# Designing an antibody Fv against a chagasin domain protein

The target is the proteinase inhibitor I42 chagasin domain-containing protein from Rhodobacterales.

Target sequence: MSGYFLKDPNSELELSVDWRSGYLKQGERVSDDLGWSVRPVEDAPGELRVVSQECGAASSKATFEGGLPGQIYMVSSRISTTMGRDLERTLMFRVTERKLP

Starting Fv, with heavy (HC) and light (LC) chains each numbered sequentially: VH: EVQLQESGPSLVKPSQTLSLTCSVTGDSVTSRSRSWIRKFPGNKLEYMGYIRISGKTNYHPSLKSRISITRDTSKNQHYLQLSSVTTEDTATYYCANYGLEYWGEGTLVTVSA VL: DIVLTQSPATLSVTPGDSVSLSCRASQSVSTNLHWYQQKSHESPRLLIKYAKILVSGIPSRFSGSGSGTDFTLSINSVETEDFGMYFCQQALRPLYTFGGGTKLEIK

This is the structural model for those sequences.
Amino acid sequence: MSGYFLKDPNSELELSVDWRSGYLKQGERVSDDLGWSVRPVEDAPGELRVVSQECGAASSKATFEGGLPGQIYMVSSRISTTMGRDLERTLMFRVTERKLP
Amino acid sequence: EVQLQESGPSLVKPSQTLSLTCSVTGDSVTSRSRSWIRKFPGNKLEYMGYIRISGKTNYHPSLKSRISITRDTSKNQHYLQLSSVTTEDTATYYCANYGLEYWGEGTLVTVSA
Amino acid sequence: DIVLTQSPATLSVTPGDSVSLSCRASQSVSTNLHWYQQKSHESPRLLIKYAKILVSGIPSRFSGSGSGTDFTLSINSVETEDFGMYFCQQALRPLYTFGGGTKLEIK
Repeated sequence: MSGYFLKDPNSELELSVDWRSGYLKQGERVSDDLGWSVRPVEDAPGELRVVSQECGAASSKATFEGGLPGQIYMVSSRISTTMGRDLERTLMFRVTERKLP
Repeated sequence: EVQLQESGPSLVKPSQTLSLTCSVTGDSVTSRSRSWIRKFPGNKLEYMGYIRISGKTNYHPSLKSRISITRDTSKNQHYLQLSSVTTEDTATYYCANYGLEYWGEGTLVTVSA
Repeated sequence: DIVLTQSPATLSVTPGDSVSLSCRASQSVSTNLHWYQQKSHESPRLLIKYAKILVSGIPSRFSGSGSGTDFTLSINSVETEDFGMYFCQQALRPLYTFGGGTKLEIK
């Protein structure tokens, strides 16, 4: 599966993880949001970062801004569950090249 | 290059609304989230809040009832309003981008009767 | 909220000394910790990103270490231009928070 999303460097991108399918067991729910991480980290202005996040009983959501044009990023959500497990899901996206005037 | 510059009154009376402007050059005000930070006497920094590219805002919980951050795309500016100020709001106010790579020069605002 | 505690509050040194500044987080931030310098009458300047990454243009005498809850900014052979305030900042979760700062001053 060619599994990455596209993001314009000057727009927001909201990503969601649905923990119900393939992750949470019957009756298991998200207990704690352990946060989102971004790879790679760069020493450059305009790097990708999380500007909002929220977590429900079976989903995690984050909004990202920035990202260097042409760069592929991996972002990971981590949670703990009501059954004491830690779960992680990684999503991938590519920041598009900026169109110049 | 990106430049940020704060402007507004340096003295505000208690119970009034503090209003500051951040002028952005070298970047679009809507190309990234825009933030306000203040530094109190004694060097404590507080991230007051920010406005996202979408226009949605997120504010420090202690300020939520008094703060408003807005922007004007046509002027390439964003704004801080802090209502019902007290002497405890005396601070140097900075605008910055959300990630804090770019900071304005800062403007001291004194709240005094 | 993630509370950052910096120590010491003030550090008096002679140029040429090597120093370490501490930042402790109330919960793990992994490597999502940044360091800023602020000199008198200037805006904060980013020194170190993600605990250890030296920002372009910052002198190599600055370095950062740590992960989780315990972080250190080190300055090898302090120069007169290094005096001022140093702040740590967590970047794990919006809304970002800062430590209380360490003042580096001439002895």

All structures and binding effects here are computed estimates, untested by experiment.

## The heavy-chain loops

HC R32 grazes target G46 and E65, and HC G99 grazes target R49. What would you anticipate from HC R32E with HC G99K?

Prediction: A large decline, with no reliable pose. Each replacement may put like charges together, at target E65 and R49 respectively.

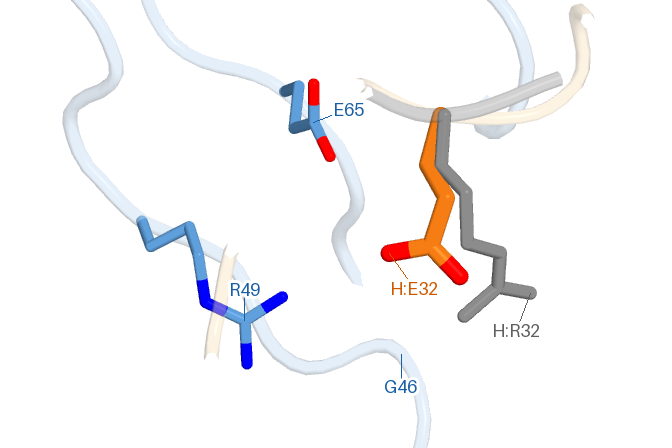
HC R32E overlaid on the earlier pose near G46, R49 and E65, with the old side chain gray, the new one orange and target residues blue. Dashes in these pictures mark polar contacts in a single prediction; the description keeps to bonds found in a majority of the models.

HC I53 rests against target S11, E12 and E65. Before we order HC I53N, does it hurt binding?

Prediction: Yes, badly. No dependable pose emerges, suggesting that this spot needs nonpolar bulk despite its polar surroundings.

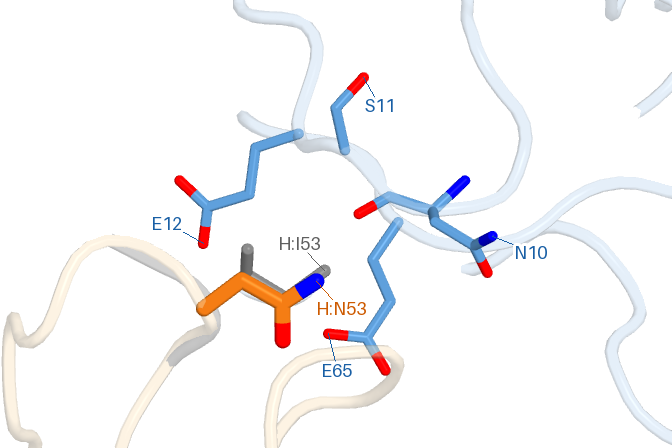
HC I53N overlaid on the earlier pose near target S11, E12 and E65.

LC R93 hydrogen-bonds to the target D33 backbone. Is LC R93K favourable together with HC I53L, at the site touching target S11, E12 and E65?

Prediction: Yes, favourable, and both are carried forward. Leucine still covers target E12 and E65, while lysine keeps the hydrogen bond and adds packing on target G35 and Q53. The fit may be closer, though neither replacement can be credited alone.

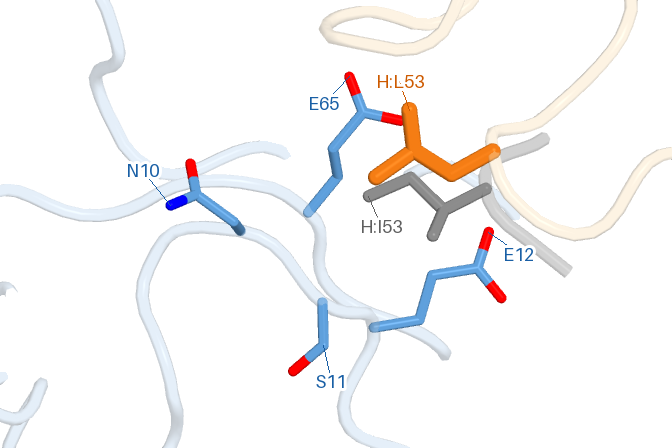
HC I53L beside target S11, E12 and E65.

HC G99 only skims target R49. Can HC G99E be regarded as beneficial?

Prediction: No, it is detrimental. The glutamate forms a salt bridge with target R49, but HC E101 loses its own, and HC S33 loses its backbone bond to target E65. The new bridge seems merely to displace an existing one.

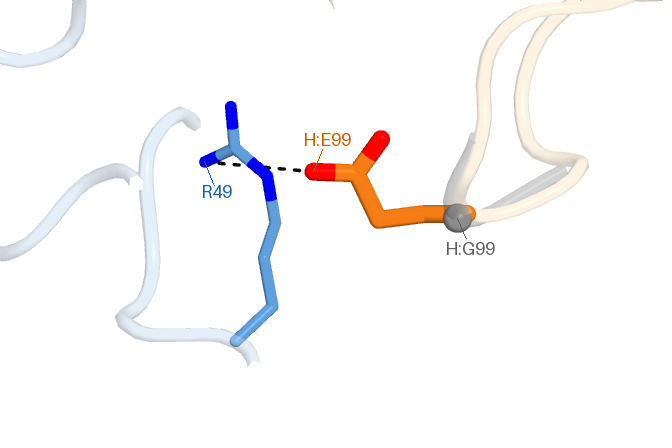
HC G99E beside target R49.

## The target's strands

HC Y98 lies along target R49, V50 and V51, hydrogen-bonding to the V50 backbone. LC Y50 touches target V41 and E47, hydrogen-bonding to E47. What do HC Y98L and LC Y50N do to the complex?

Prediction: They weaken it. The smaller side chains keep some packing, but both hydrogen bonds disappear, probably for lack of a hydroxyl with tyrosine's reach.

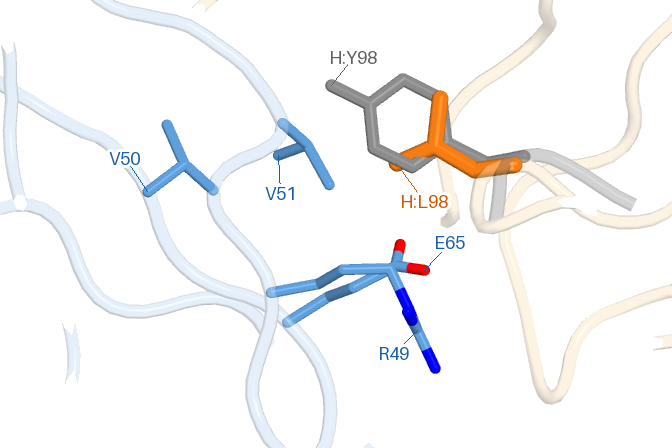
HC Y98L with target R49, V50 and V51.

LC P94 nestles against target V50, V51 and Q53. What would you expect from LC P94N?

Prediction: A steep decline. Asparagine hardly meets the strand, and HC Y98 and LC Y50 also lose packing. Proline's rigid ring may hold the loop in a shape that supports the wider interface.

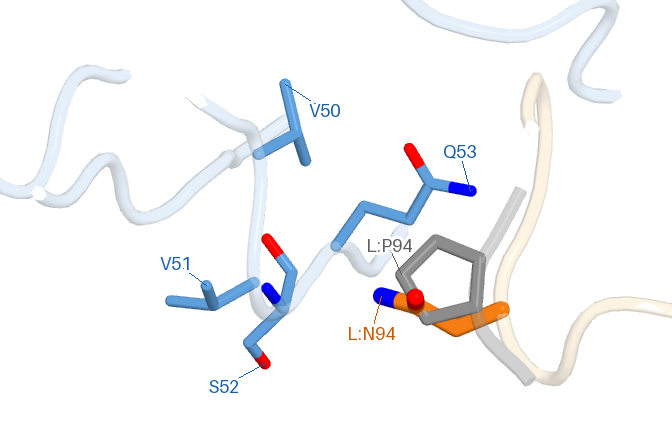
LC P94N along target V50 to Q53.

HC Y98 spans target R49 to V51, while LC V55 brushes target D43. Would HC Y98H with LC V55E hurt binding?

Prediction: Yes, severely. Histidine keeps the bond to the target V50 backbone but stops packing on that residue. The glutamate finds no steady contact, and LC K49 and LC Y50 lose their bonds to target E47. Repulsion from this acidic loop may contribute.

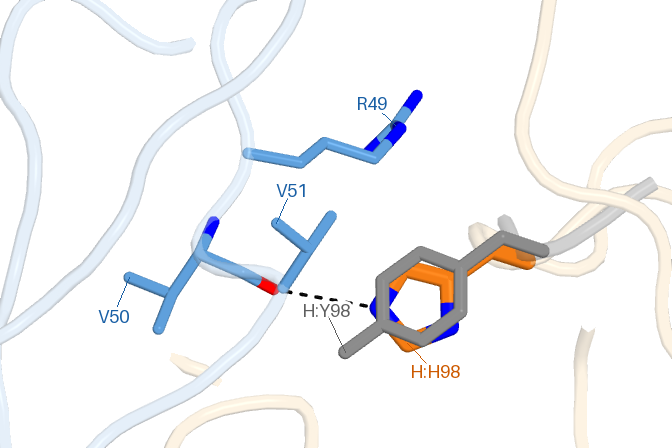
HC Y98H with target R49, V50 and V51.

LC L92 touches only target G35. Could you say whether LC L92Y is favourable?

Prediction: Yes, and it joins the best design so far. Tyrosine spreads across target L34, G35 and W36 and hydrogen-bonds to the L34 backbone, although LC K93 lets go of G35. Glycine has no side chain, which probably leaves room for a flat ring.

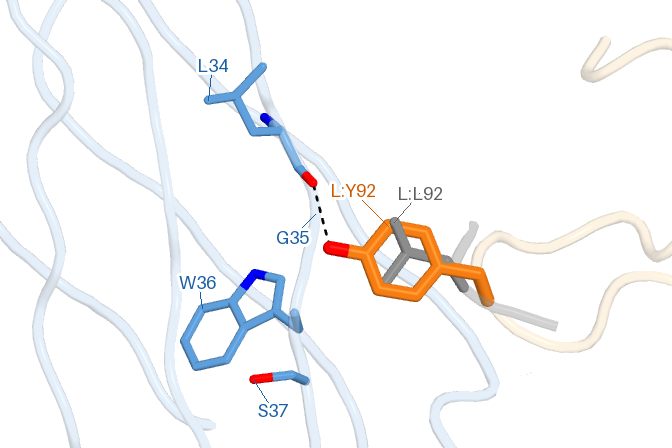
LC L92Y against target L34, G35 and W36.

Is LC P94V, replacing the proline on target V50, V51 and Q53, beneficial?

Prediction: No, it is detrimental. Valine only brushes those residues, so nonpolar character alone seems a poor substitute for proline's shape.

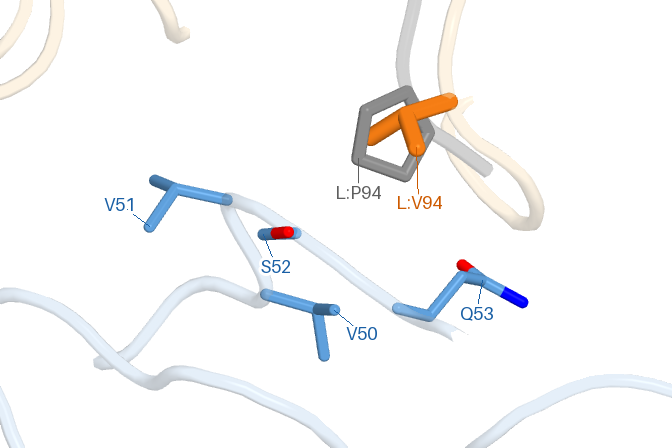
LC P94V along target V50 to Q53.

## The acidic sites and the strand between them

HC S33 hydrogen-bonds to target E65 through both backbone and side chain. Framework residue LC K49 forms salt bridges with target D43 and E47, though it also sits near target R49. How do HC S33H and LC K49W affect the complex?

Prediction: They weaken it greatly, leaving no trustworthy pose. Added bulk at either site, or the lost positive charge, could be responsible.

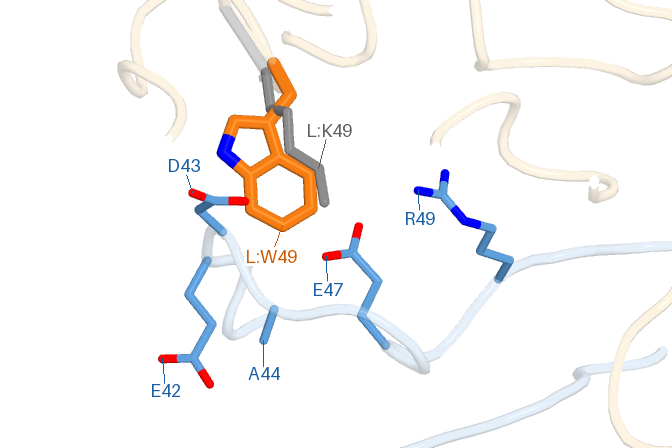
LC K49W overlaid on the earlier pose near target D43, E47 and R49.

LC Y96 makes only glancing contact with target R49 and V50. What would you anticipate from LC Y96V?

Prediction: A large decline. Valine has no lasting target contact, and HC Y98 stops packing on target V50. Direct contacts explain little here, but the ring may brace its neighbours.

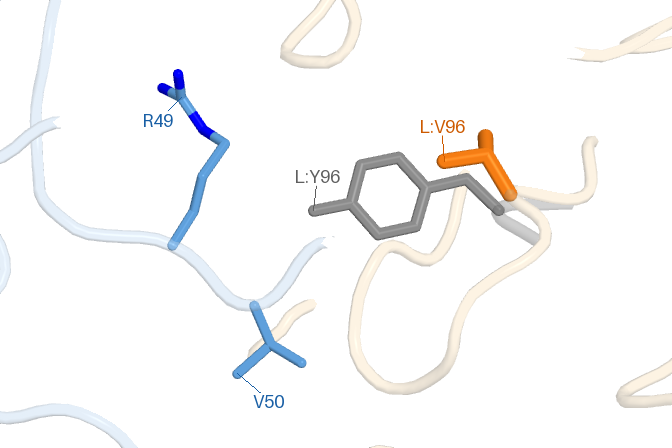
LC Y96V near target R49 and V50.

HC S54 grazes target E12, and LC P94 sits on target V50, V51 and Q53. Before we order HC S54K with LC P94N, does binding suffer?

Prediction: Yes, heavily. Lysine packs on target E12 and asparagine bonds to the target V51 backbone, but proline's packing is gone. LC P94N fares very poorly alone, making it the likelier cause.

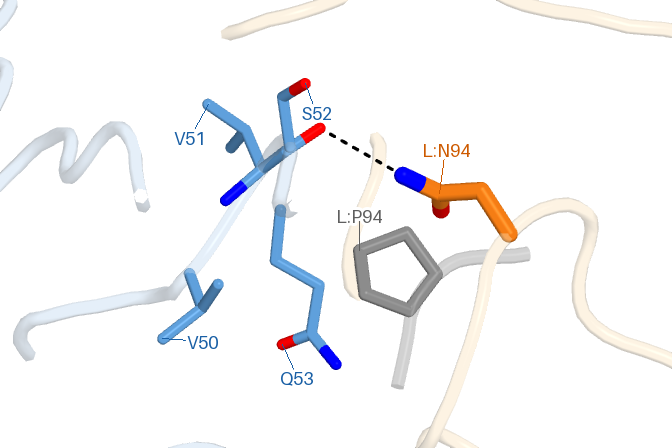
LC P94N beside target V50, V51 and Q53.

HC Y98 hydrogen-bonds to the target V50 backbone, and LC I53 leans on target V41. Is HC Y98F with LC I53T favourable?

Prediction: No, strongly unfavourable. Phenylalanine keeps the packing on target R49 to V51 but lacks the hydroxyl for that bond, while threonine loses hold of target V41. Either loss could matter.

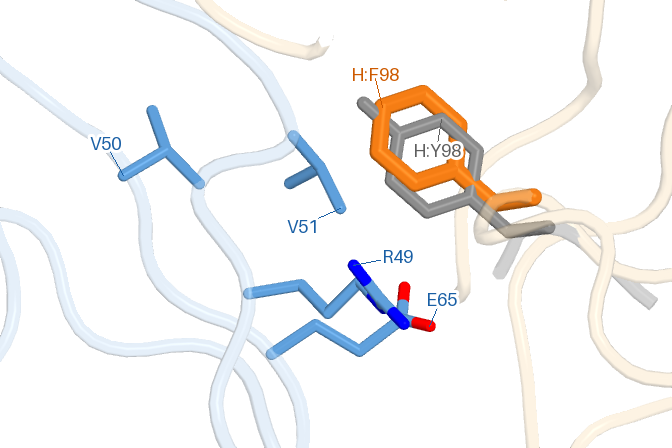
HC Y98F with target R49, V50 and V51.

HC R52 forms a salt bridge with target E12 and touches target V51, while HC L53 covers target S11, E12 and E65. Can HC R52F with HC L53I be considered beneficial?

Prediction: No, it is highly detrimental, and the pose becomes uncertain. The starting design accommodates that isoleucine, so suspicion falls on losing the arginine and its salt bridge.

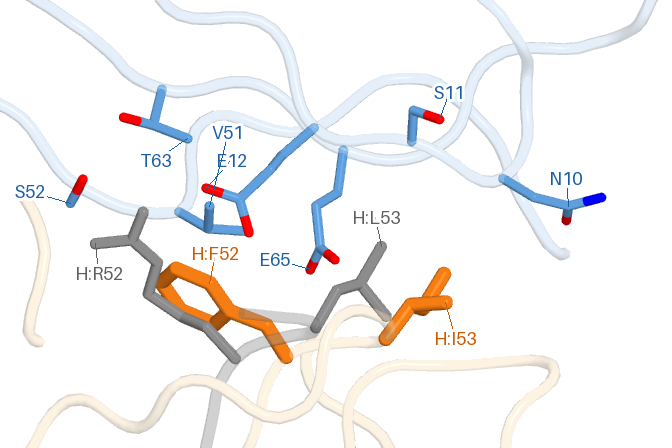
HC R52F and HC L53I overlaid on the earlier pose near target S11, E12, V51 and E65.

What does LC P94Y, at the proline's contact with target V50, V51 and Q53, do to the complex?

Prediction: It weakens it sharply, and no convincing pose remains. Tyrosine gives up proline's backbone constraint and may also be too large.

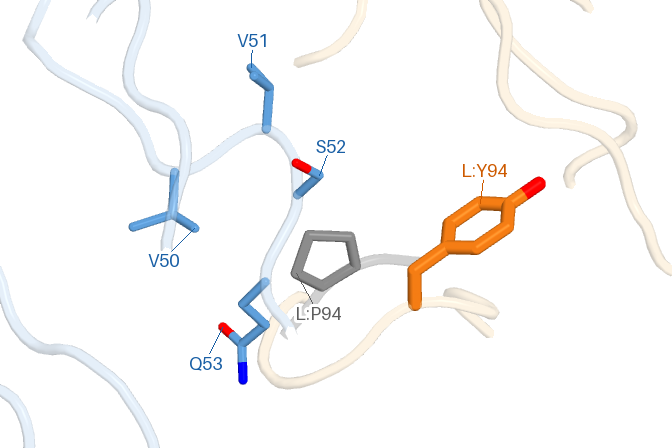
LC P94Y overlaid on the earlier pose along target V50 to Q53.

## Around target D43, E47 and E65

LC Y50 packs against target V41 and E47 and hydrogen-bonds to E47. What would you expect from LC Y50K?

Prediction: A large decline. Lysine keeps only the target V41 contact and forms no salt bridge with E47. Tyrosine's shape and hydroxyl apparently matter more than a complementary charge.

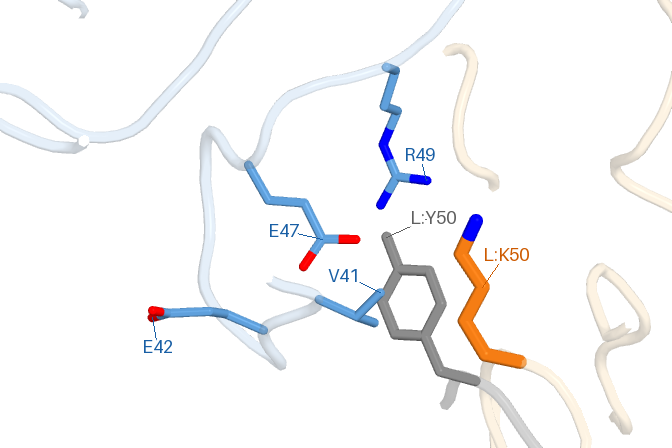
LC Y50K near target V41, E47 and R49.

HC S33 makes backbone and side-chain hydrogen bonds to target E65. Does HC S33A hurt binding?

Prediction: Yes, greatly. Only the backbone bond survives. Alanine differs just by the missing hydroxyl, which points to that group as an anchor.

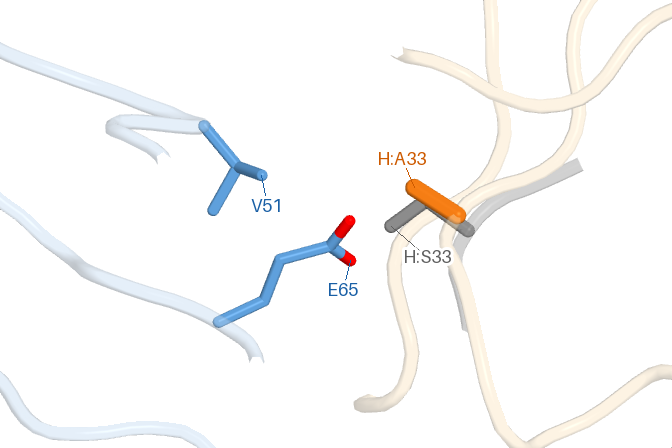
HC S33A near target V51 and E65.

HC S54 skims target E12, and LC V55 rests on target D43. Is HC S54K with LC V55H favourable?

Prediction: Yes, favourable, and both are kept. Histidine retains the packing and adds a hydrogen bond to target D43. Lysine only grazes target E12, though its charge may help from a distance. Their separate contributions are unknown.

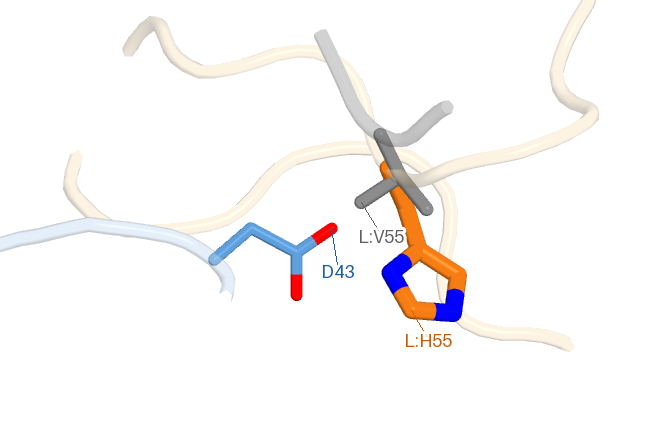
LC V55H beside target D43.

## What this target wants

The best design overall carries HC I53L, HC S54K, LC V55H, LC L92Y and LC R93K. It is predicted to bind far better than the start, with a confidently modelled interface.

Final sequence: VH: EVQLQESGPSLVKPSQTLSLTCSVTGDSVTSRSRSWIRKFPGNKLEYMGYIRLKGKTNYHPSLKSRISITRDTSKNQHYLQLSSVTTEDTATYYCANYGLEYWGEGTLVTVSA VL: DIVLTQSPATLSVTPGDSVSLSCRASQSVSTNLHWYQQKSHESPRLLIKYAKILHSGIPSRFSGSGSGTDFTLSINSVETEDFGMYFCQQAYKPLYTFGGGTKLEIK

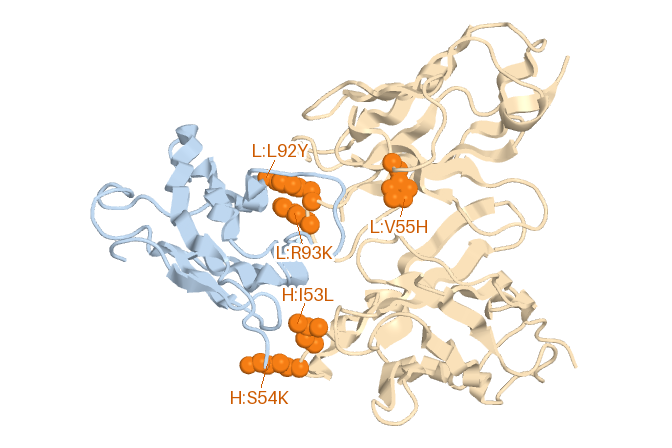
The final complex, with the target pale blue, the binder pale orange and side chains that differ from the start as orange spheres.

Along the target's strands, the predictions favor rings: HC Y98 with its hydroxyl at V50, compact LC P94 against V50, V51 and Q53, and LC Y92 across L34 to W36. They also favor keeping LC Y96, despite its sparse contacts.

At the acidic sites, they favor well-placed hydrogen-bond donors and positive charges. HC S33 serves target E65, and HC R52 pairs with target E12, with nonpolar HC L53 covering both. LC K49, LC Y50 and LC H55 engage the target's D43 and E47 loop, while LC I53 covers target V41. Some of these preferences rest only on paired replacements.

The predictions argue against replacing LC P94, removing the anchoring hydroxyls, putting asparagine at HC 53 or adding a charge simply because an opposite one lies nearby.